User: How can a nanobody grip a surface where greasy side chains lie among lysines and acidic residues? The target is HisH, a subunit of imidazole glycerol phosphate synthase.

Target sequence: MKVLLIDYGTSNINSIYNSLKKMKKIQIFINNFKIKKYDKIIFPGQGHIKSSMDFILNKENIFEYIKNTHILGICIGYHIFFNKSEEDIFSNCLGIFKENISLLTNNCCFNTYSPNIGWNNVEVIKNHKILSKIPGFFLQYFMHSYSSIFKKQNYVYAISKFNNKIFNSIIIEENKFLFQFHPEKGGYYGYQIIENFLKL

Starting nanobody: QVQLQESGGGLVQAGGSLRLSCVASGRTISGWITVWFRQAPGKERKFVAAINGDYLSYAESVKGRFTISRDNAKNTVHLQMNSLKPEDTAVYYCHSVDPSSLDFYWGKGTQVTVSS

A model of the two together, with the target as the first chain:
Amino acid sequence: MKVLLIDYGTSNINSIYNSLKKMKKIQIFINNFKIKKYDKIIFPGQGHIKSSMDFILNKENIFEYIKNTHILGICIGYHIFFNKSEEDIFSNCLGIFKENISLLTNNCCFNTYSPNIGWNNVEVIKNHKILSKIPGFFLQYFMHSYSSIFKKQNYVYAISKFNNKIFNSIIIEENKFLFQFHPEKGGYYGYQIIENFLKL
Amino acid sequence: QVQLQESGGGLVQAGGSLRLSCVASGRTISGWITVWFRQAPGKERKFVAAINGDYLSYAESVKGRFTISRDNAKNTVHLQMNSLKPEDTAVYYCHSVDPSSLDFYWGKGTQVTVSS
């Protein structure tokens, strides 16, 4: 199995790389865009929305991979598939999902909230085989200030709460599997999600 | 079916200017992501500039010299190239992507040659 791991240059990919190395029969390729076909592509978390978008837009075959390959998107790697992010004053993203990525706040002053950092609940609202052996309510590790706010949509598979806002913690549509939390830092259930993704 | 056609290439002296156009036919590309790439002989294609809504992105080697823009009325994306250098010599390709379907298209390219 050939897995493409994206490294935006400003992210720390060590955790996801180490999780993948524990899996058998996997070849991991970091930023190798010369191979025609991958079985899986991983857009990791951490980094800045503008630098992540700059990286994506400068690869001539990235859209062919995005269209034709199973995608695991983590944190910033989830945000890039949306329309715009409020991070950096409405940075344009890929626009595949038409909703925007919004700051998680109660309409208060920007300086009165803390980022969602640490273990928080994930509530599964729709089943998928990527969630096999995952309970309907479980803890995962989050590290973000922005997300997509919950609206009733067919592609929302799990939700979480922060600062009295409900946000989409798992989004699944077609070949795209997007997680606001960091499964590579999420212990047993985080590892199980990564393993389930690789077996799709 | 969408077709992209580049134009505006040619031979120019160092320090000169050219304006490339990428005209789309078949569908409107106003909401699409459009990227210019270039390929020098024997080299890989390299990123030049991108336009995605209001967001503009440039390769470091062209910042301050090149400007990407869009004319939605003519279904066209432009690349204004100023202060041209011999190292800008390449075939320039237009690449455009519909985010809603992930259909993507390449133009056939236009030659830019900068003489010293």

Model: It has to cover the nonpolar residues while leaving charged groups a partner or access to water. All structures and outcomes here are computed from modelled interfaces, not measured. Numbering runs sequentially along each chain, without an antibody scheme.

User: The first trial is V97W in the binder's CDR3, where valine touches target F63. What happens?

Model: The change is predicted to be very helpful, and this becomes the parent sequence. Tryptophan keeps target F63 and also reaches L94 and I96. Its broad ring probably covers a hydrophobic patch that valine cannot span.

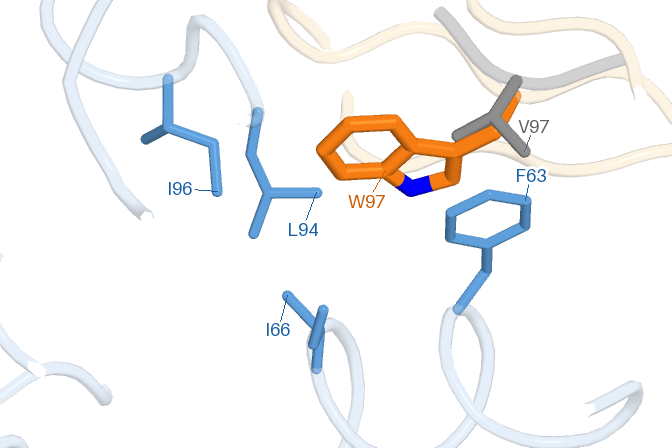
V97W beside target F63, I66, L94 and I96, with the old side chain gray, the new orange and the target's residues blue. These views use one predicted model apiece and draw its polar contacts as dashes; only those that persist from model to model count as bonds in the text.

User: What about W97L with P99W? In CDR3, W97 covers that patch and P99 lies against target G95 and I96.

Model: Together they are predicted to be very harmful. No reliable pose emerges, so contacts cannot explain the result or separate the changes.

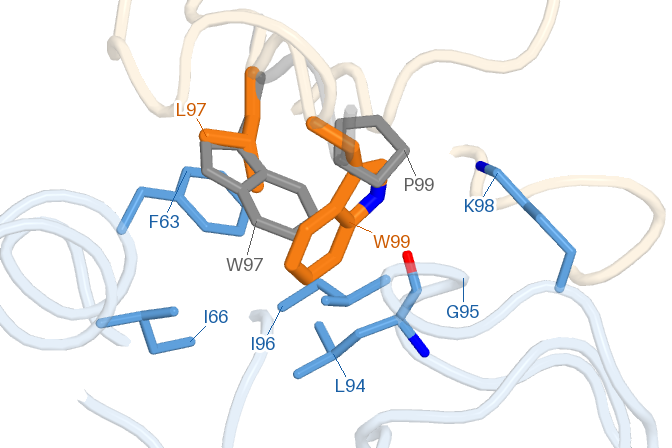
W97L and P99W overlaid on the parent's pose, near target F63, L94, G95 and I96.

User: And F104I? This CDR3 phenylalanine rests against target F63 and E64.

Model: That is predicted to be harmless, with no clear gain, so the parent sequence stays. Isoleucine touches the same residues, suggesting that nonpolar bulk suffices without a ring.

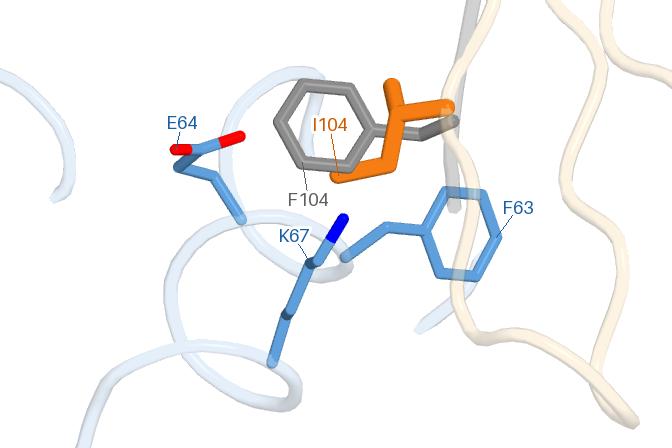
F104I with target F63, E64 and K67.

User: D103 in CDR3 forms a salt bridge with target K67. How does D103V fare?

Model: It is predicted to be harmful. Valine finds no stable partner, the pose shifts, and binder I33 loses target L57, F63 and L94. The salt bridge probably helps hold the nanobody in position.

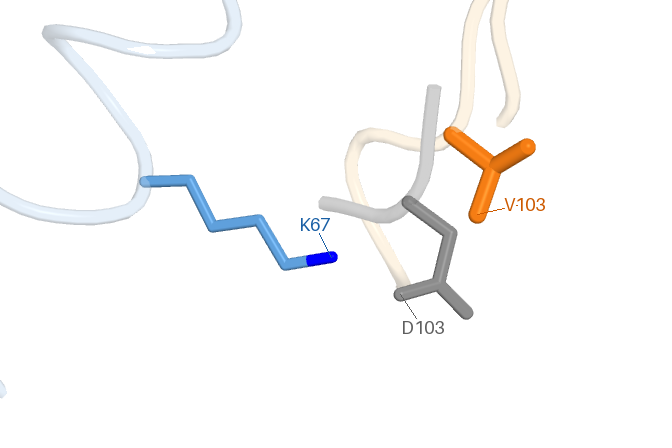
D103V with target K67.

User: Suppose D54T accompanies W97L. Binder D54, in CDR2, grazes target N92, while W97 contacts target F63, L94 and I96.

Model: The pair is predicted to be harmful. Threonine hydrogen-bonds to target N92, but leucine retains only F63. Reduced hydrophobic coverage is a plausible cause, though losing the aspartate may also matter.

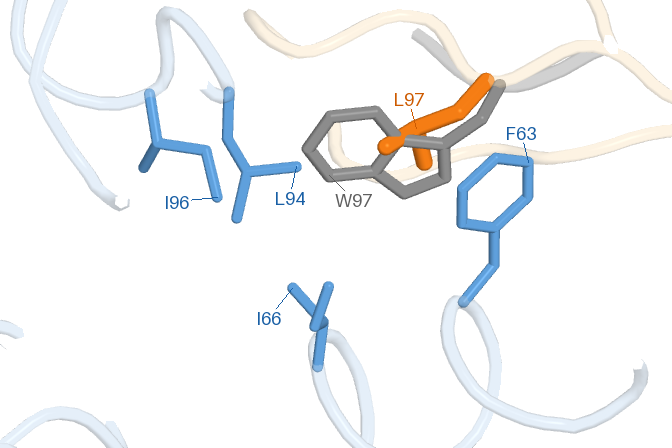
W97L with target F63, I66, L94 and I96.

User: What of S100K with D103F in CDR3? S100 brushes target K98, and D103 pairs with target K67.

Model: These are predicted to be strongly harmful. The new lysine has no lasting contact, phenylalanine only skims target K67, and the pose shifts as with D103V. Removing an acid and adding a base probably both suit these target lysines poorly.

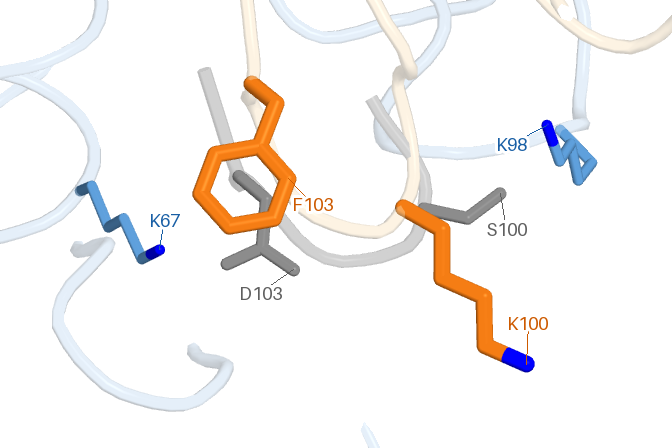
S100K and D103F with target K67 and K98.

User: In CDR1, I33 touches target L57, F63 and L94. What does I33W do?

Model: This change is predicted to be harmful. Tryptophan reaches target M53 and N92 and hydrogen-bonds to the L94 backbone, but gives up F63. Binder N52 also loses its bond to the target C93 backbone, so the ring may crowd its neighbours.

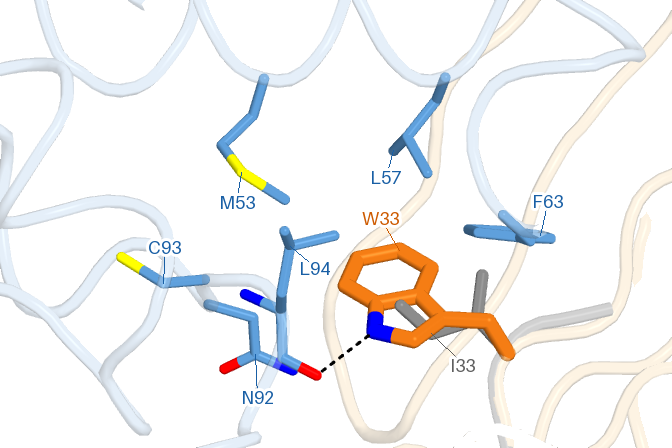
I33W with target M53, L57, F63, N92, C93 and L94.

User: How about N52V with S100D? In CDR2, N52 hydrogen-bonds to target N92 and the C93 backbone, while S100 lightly touches target K98.

Model: The combination is predicted to be helpful and joins W97 in the new parent sequence. Valine nestles against target L57 and N92, aspartate forms a salt bridge with target K98, and the binder's D54 backbone now bonds to N92. Nonpolar packing and charge pairing could each contribute, but neither change is tested alone.

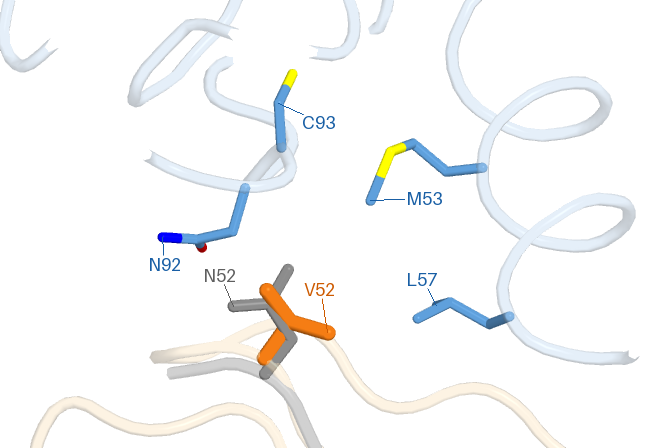
N52V with target M53, L57, N92 and C93.

User: Given that backbone bond from binder D54 to target N92, what comes of D54K?

Model: It is predicted to be harmful, although the bond survives. The contacts offer no clear explanation. Perhaps a negative charge is preferable near this lysine-rich target.

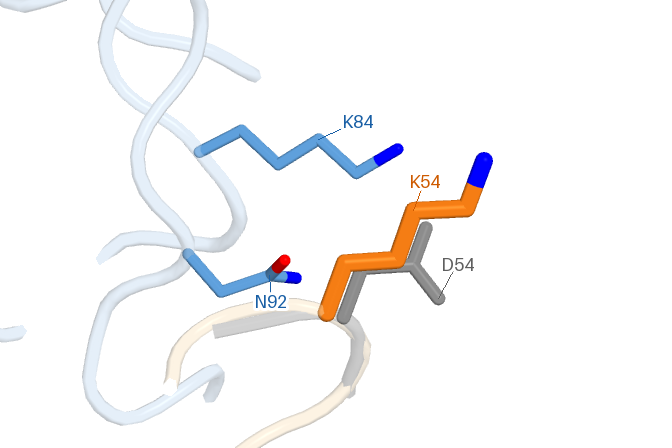
Binder D54K with target K84 and N92.

User: And P99I by itself, replacing the proline beside target G95 and I96?

Model: The swap is predicted to be very harmful. Isoleucine keeps those contacts and adds target L94, so missing local contacts are not the explanation. Proline's restricted backbone may hold CDR3 in a useful shape.

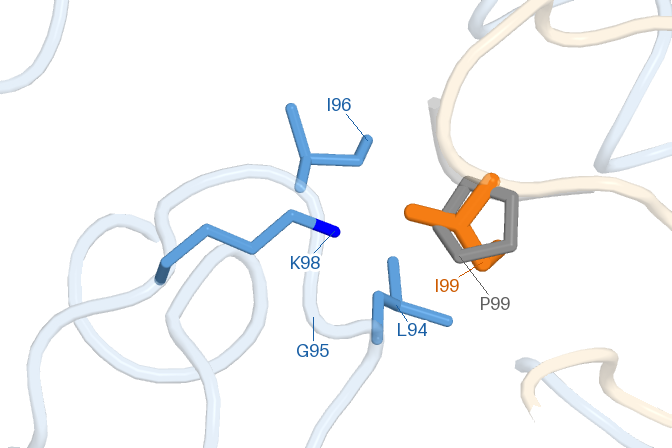
P99I with target L94, G95, I96 and K98.

User: Consider V52Y with W97M. V52 meets target L57 and N92, and W97 spans target F63, L94 and I96.

Model: They are predicted to be severely harmful, and no dependable pose is found. Tyrosine might be too large or methionine too slender, but there are no contacts to check either idea.

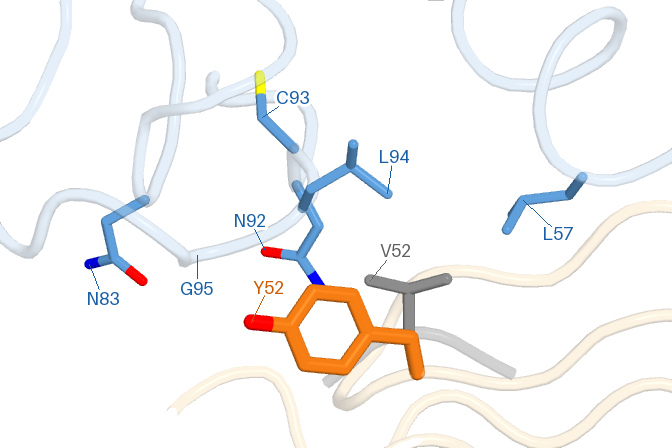
V52Y with target L57, N83, N92, C93, L94 and G95.

User: What about V35Q with L102I? V35 in CDR1 touches target F63, and L102 in CDR3 touches target K67 and I96.

Model: This pairing is predicted to be harmful. Glutamine trades F63 for a hydrogen bond to the target L57 backbone, and isoleucine loses I96. Each gives up a hydrophobic contact, so either could be responsible.

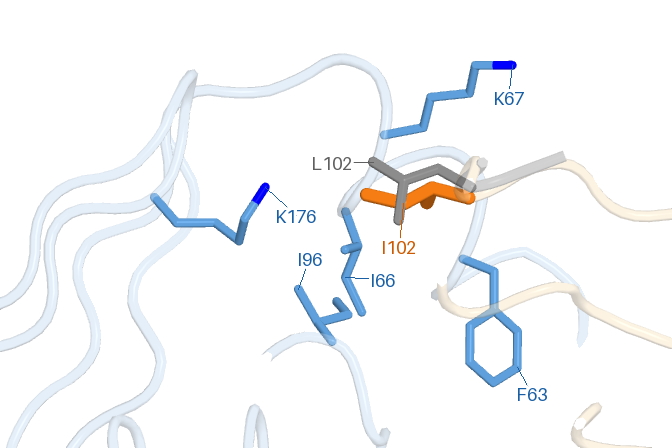
L102I with target F63, I66, K67, I96 and K176.

User: Take S57R with F104H. Binder S57, in CDR2, hydrogen-bonds to target D54, and F104 lies against target F63, E64 and K67.

Model: The effect is predicted to be very harmful. Arginine forms a salt bridge with target D54 and histidine hydrogen-bonds to E64, but the K67 contact goes. Binder V35 and F37 also lose contacts, suggesting that the new polar bonds come at the expense of fit.

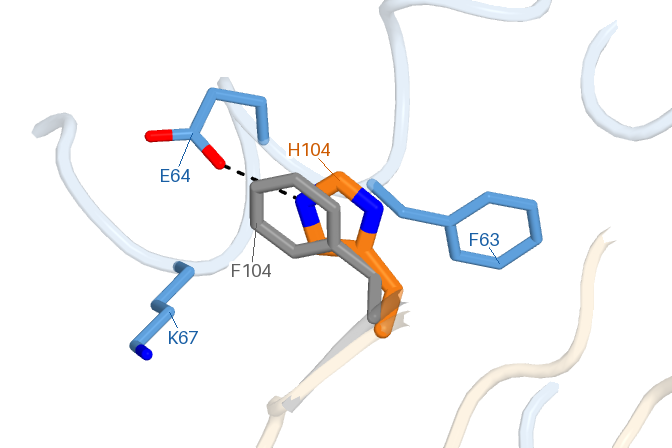
F104H with target F63, E64 and K67.

User: And V52P with D100S? V52 contacts target L57 and N92, while D100 pairs with target K98.

Model: Jointly they are predicted to be highly harmful. Proline keeps only target L57, and serine merely brushes K98. The lost salt bridge, a distorted CDR2 or both could account for it.

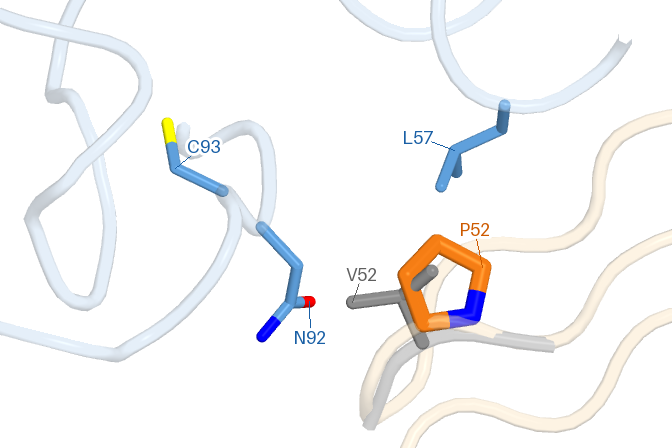
V52P with target L57, N92 and C93.

User: What happens with W97Y and S101D in CDR3? W97 covers target F63, L94 and I96, and S101 grazes target K67.

Model: That variant is predicted to be very harmful. Tyrosine holds only target F63, and aspartate finds no consistent partner. A smaller ring apparently cannot span the patch, though the added acid may share the blame.

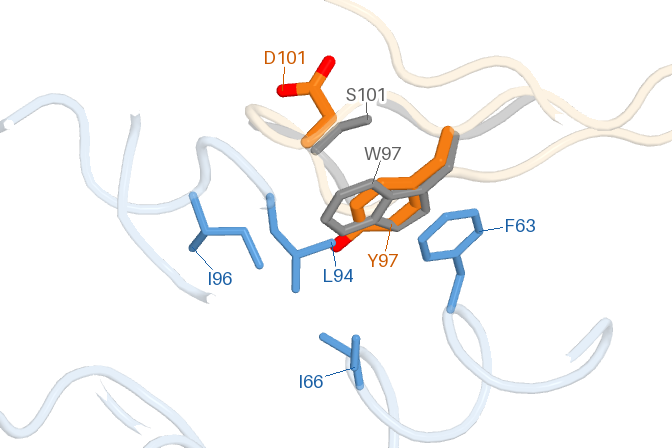
W97Y and S101D with target F63, I66, L94 and I96.

User: How does D54H compare, at the binder position whose backbone bonds to target N92?

Model: It is predicted to be harmful, with that bond again intact. Histidine, lysine and threonine all remove the negative charge, which fits an electrostatic explanation, although no salt bridge confirms it.

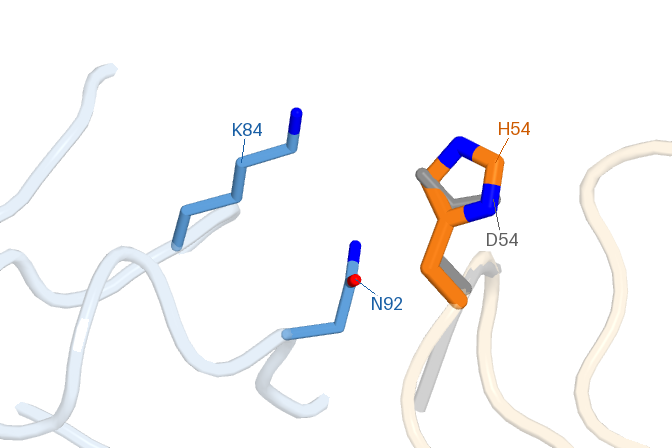
Binder D54H with target K84 and N92.

User: And H95V with D100Q? In CDR3, H95 touches target F63 and D100 pairs with target K98.

Model: The two are predicted to be harmful. Valine keeps target F63, while glutamine exchanges the salt bridge for a hydrogen bond to the target G95 backbone. Losing the charge pair is a likely cause, though valine's effect is not isolated.

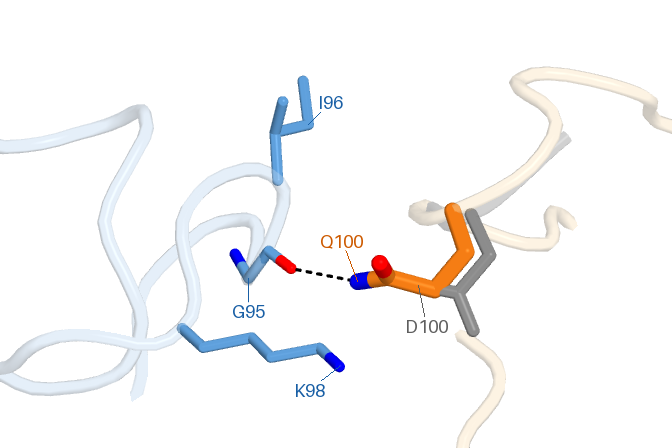
D100Q with target G95, I96 and K98.

User: Which design comes out best, and what does this target want?

Model: The best carries V97W, N52V and S100D. It is predicted to be far better than the start, with a confidently modelled interface.

Final nanobody: QVQLQESGGGLVQAGGSLRLSCVASGRTISGWITVWFRQAPGKERKFVAAIVGDYLSYAESVKGRFTISRDNAKNTVHLQMNSLKPEDTAVYYCHSWDPDSLDFYWGKGTQVTVSS

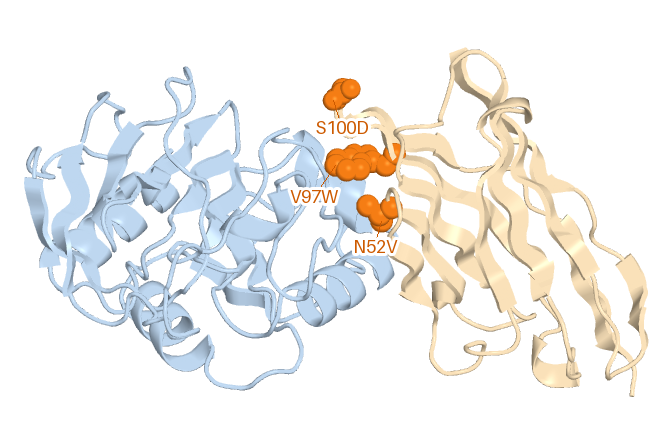
The whole final complex, with the target pale blue, the binder pale orange and side chains that differ from the start as orange spheres.

The predictions favor a hydrophobic centre flanked by well-placed acids. On the binder, tryptophan at 97 covers target F63, L94 and I96, supported by aliphatic I33, V35 and L102. Position 99 favors proline, while 104 accepts phenylalanine or isoleucine. Binder V52 and framework residues F37, F47, R45 and W106 extend the interface along target L57 to E60.

At the edges, the predictions favor aspartates at binder 103 and 100, facing target K67 and K98, and another at binder 54. The evidence for positions 52 and 100 comes only from paired changes.

The things to avoid are removing those acids, shrinking W97, replacing P99 with isoleucine and putting tryptophan at 33. In these models, an extra hydrogen bond or salt bridge is no assurance of improvement when hydrophobic contacts are lost with it.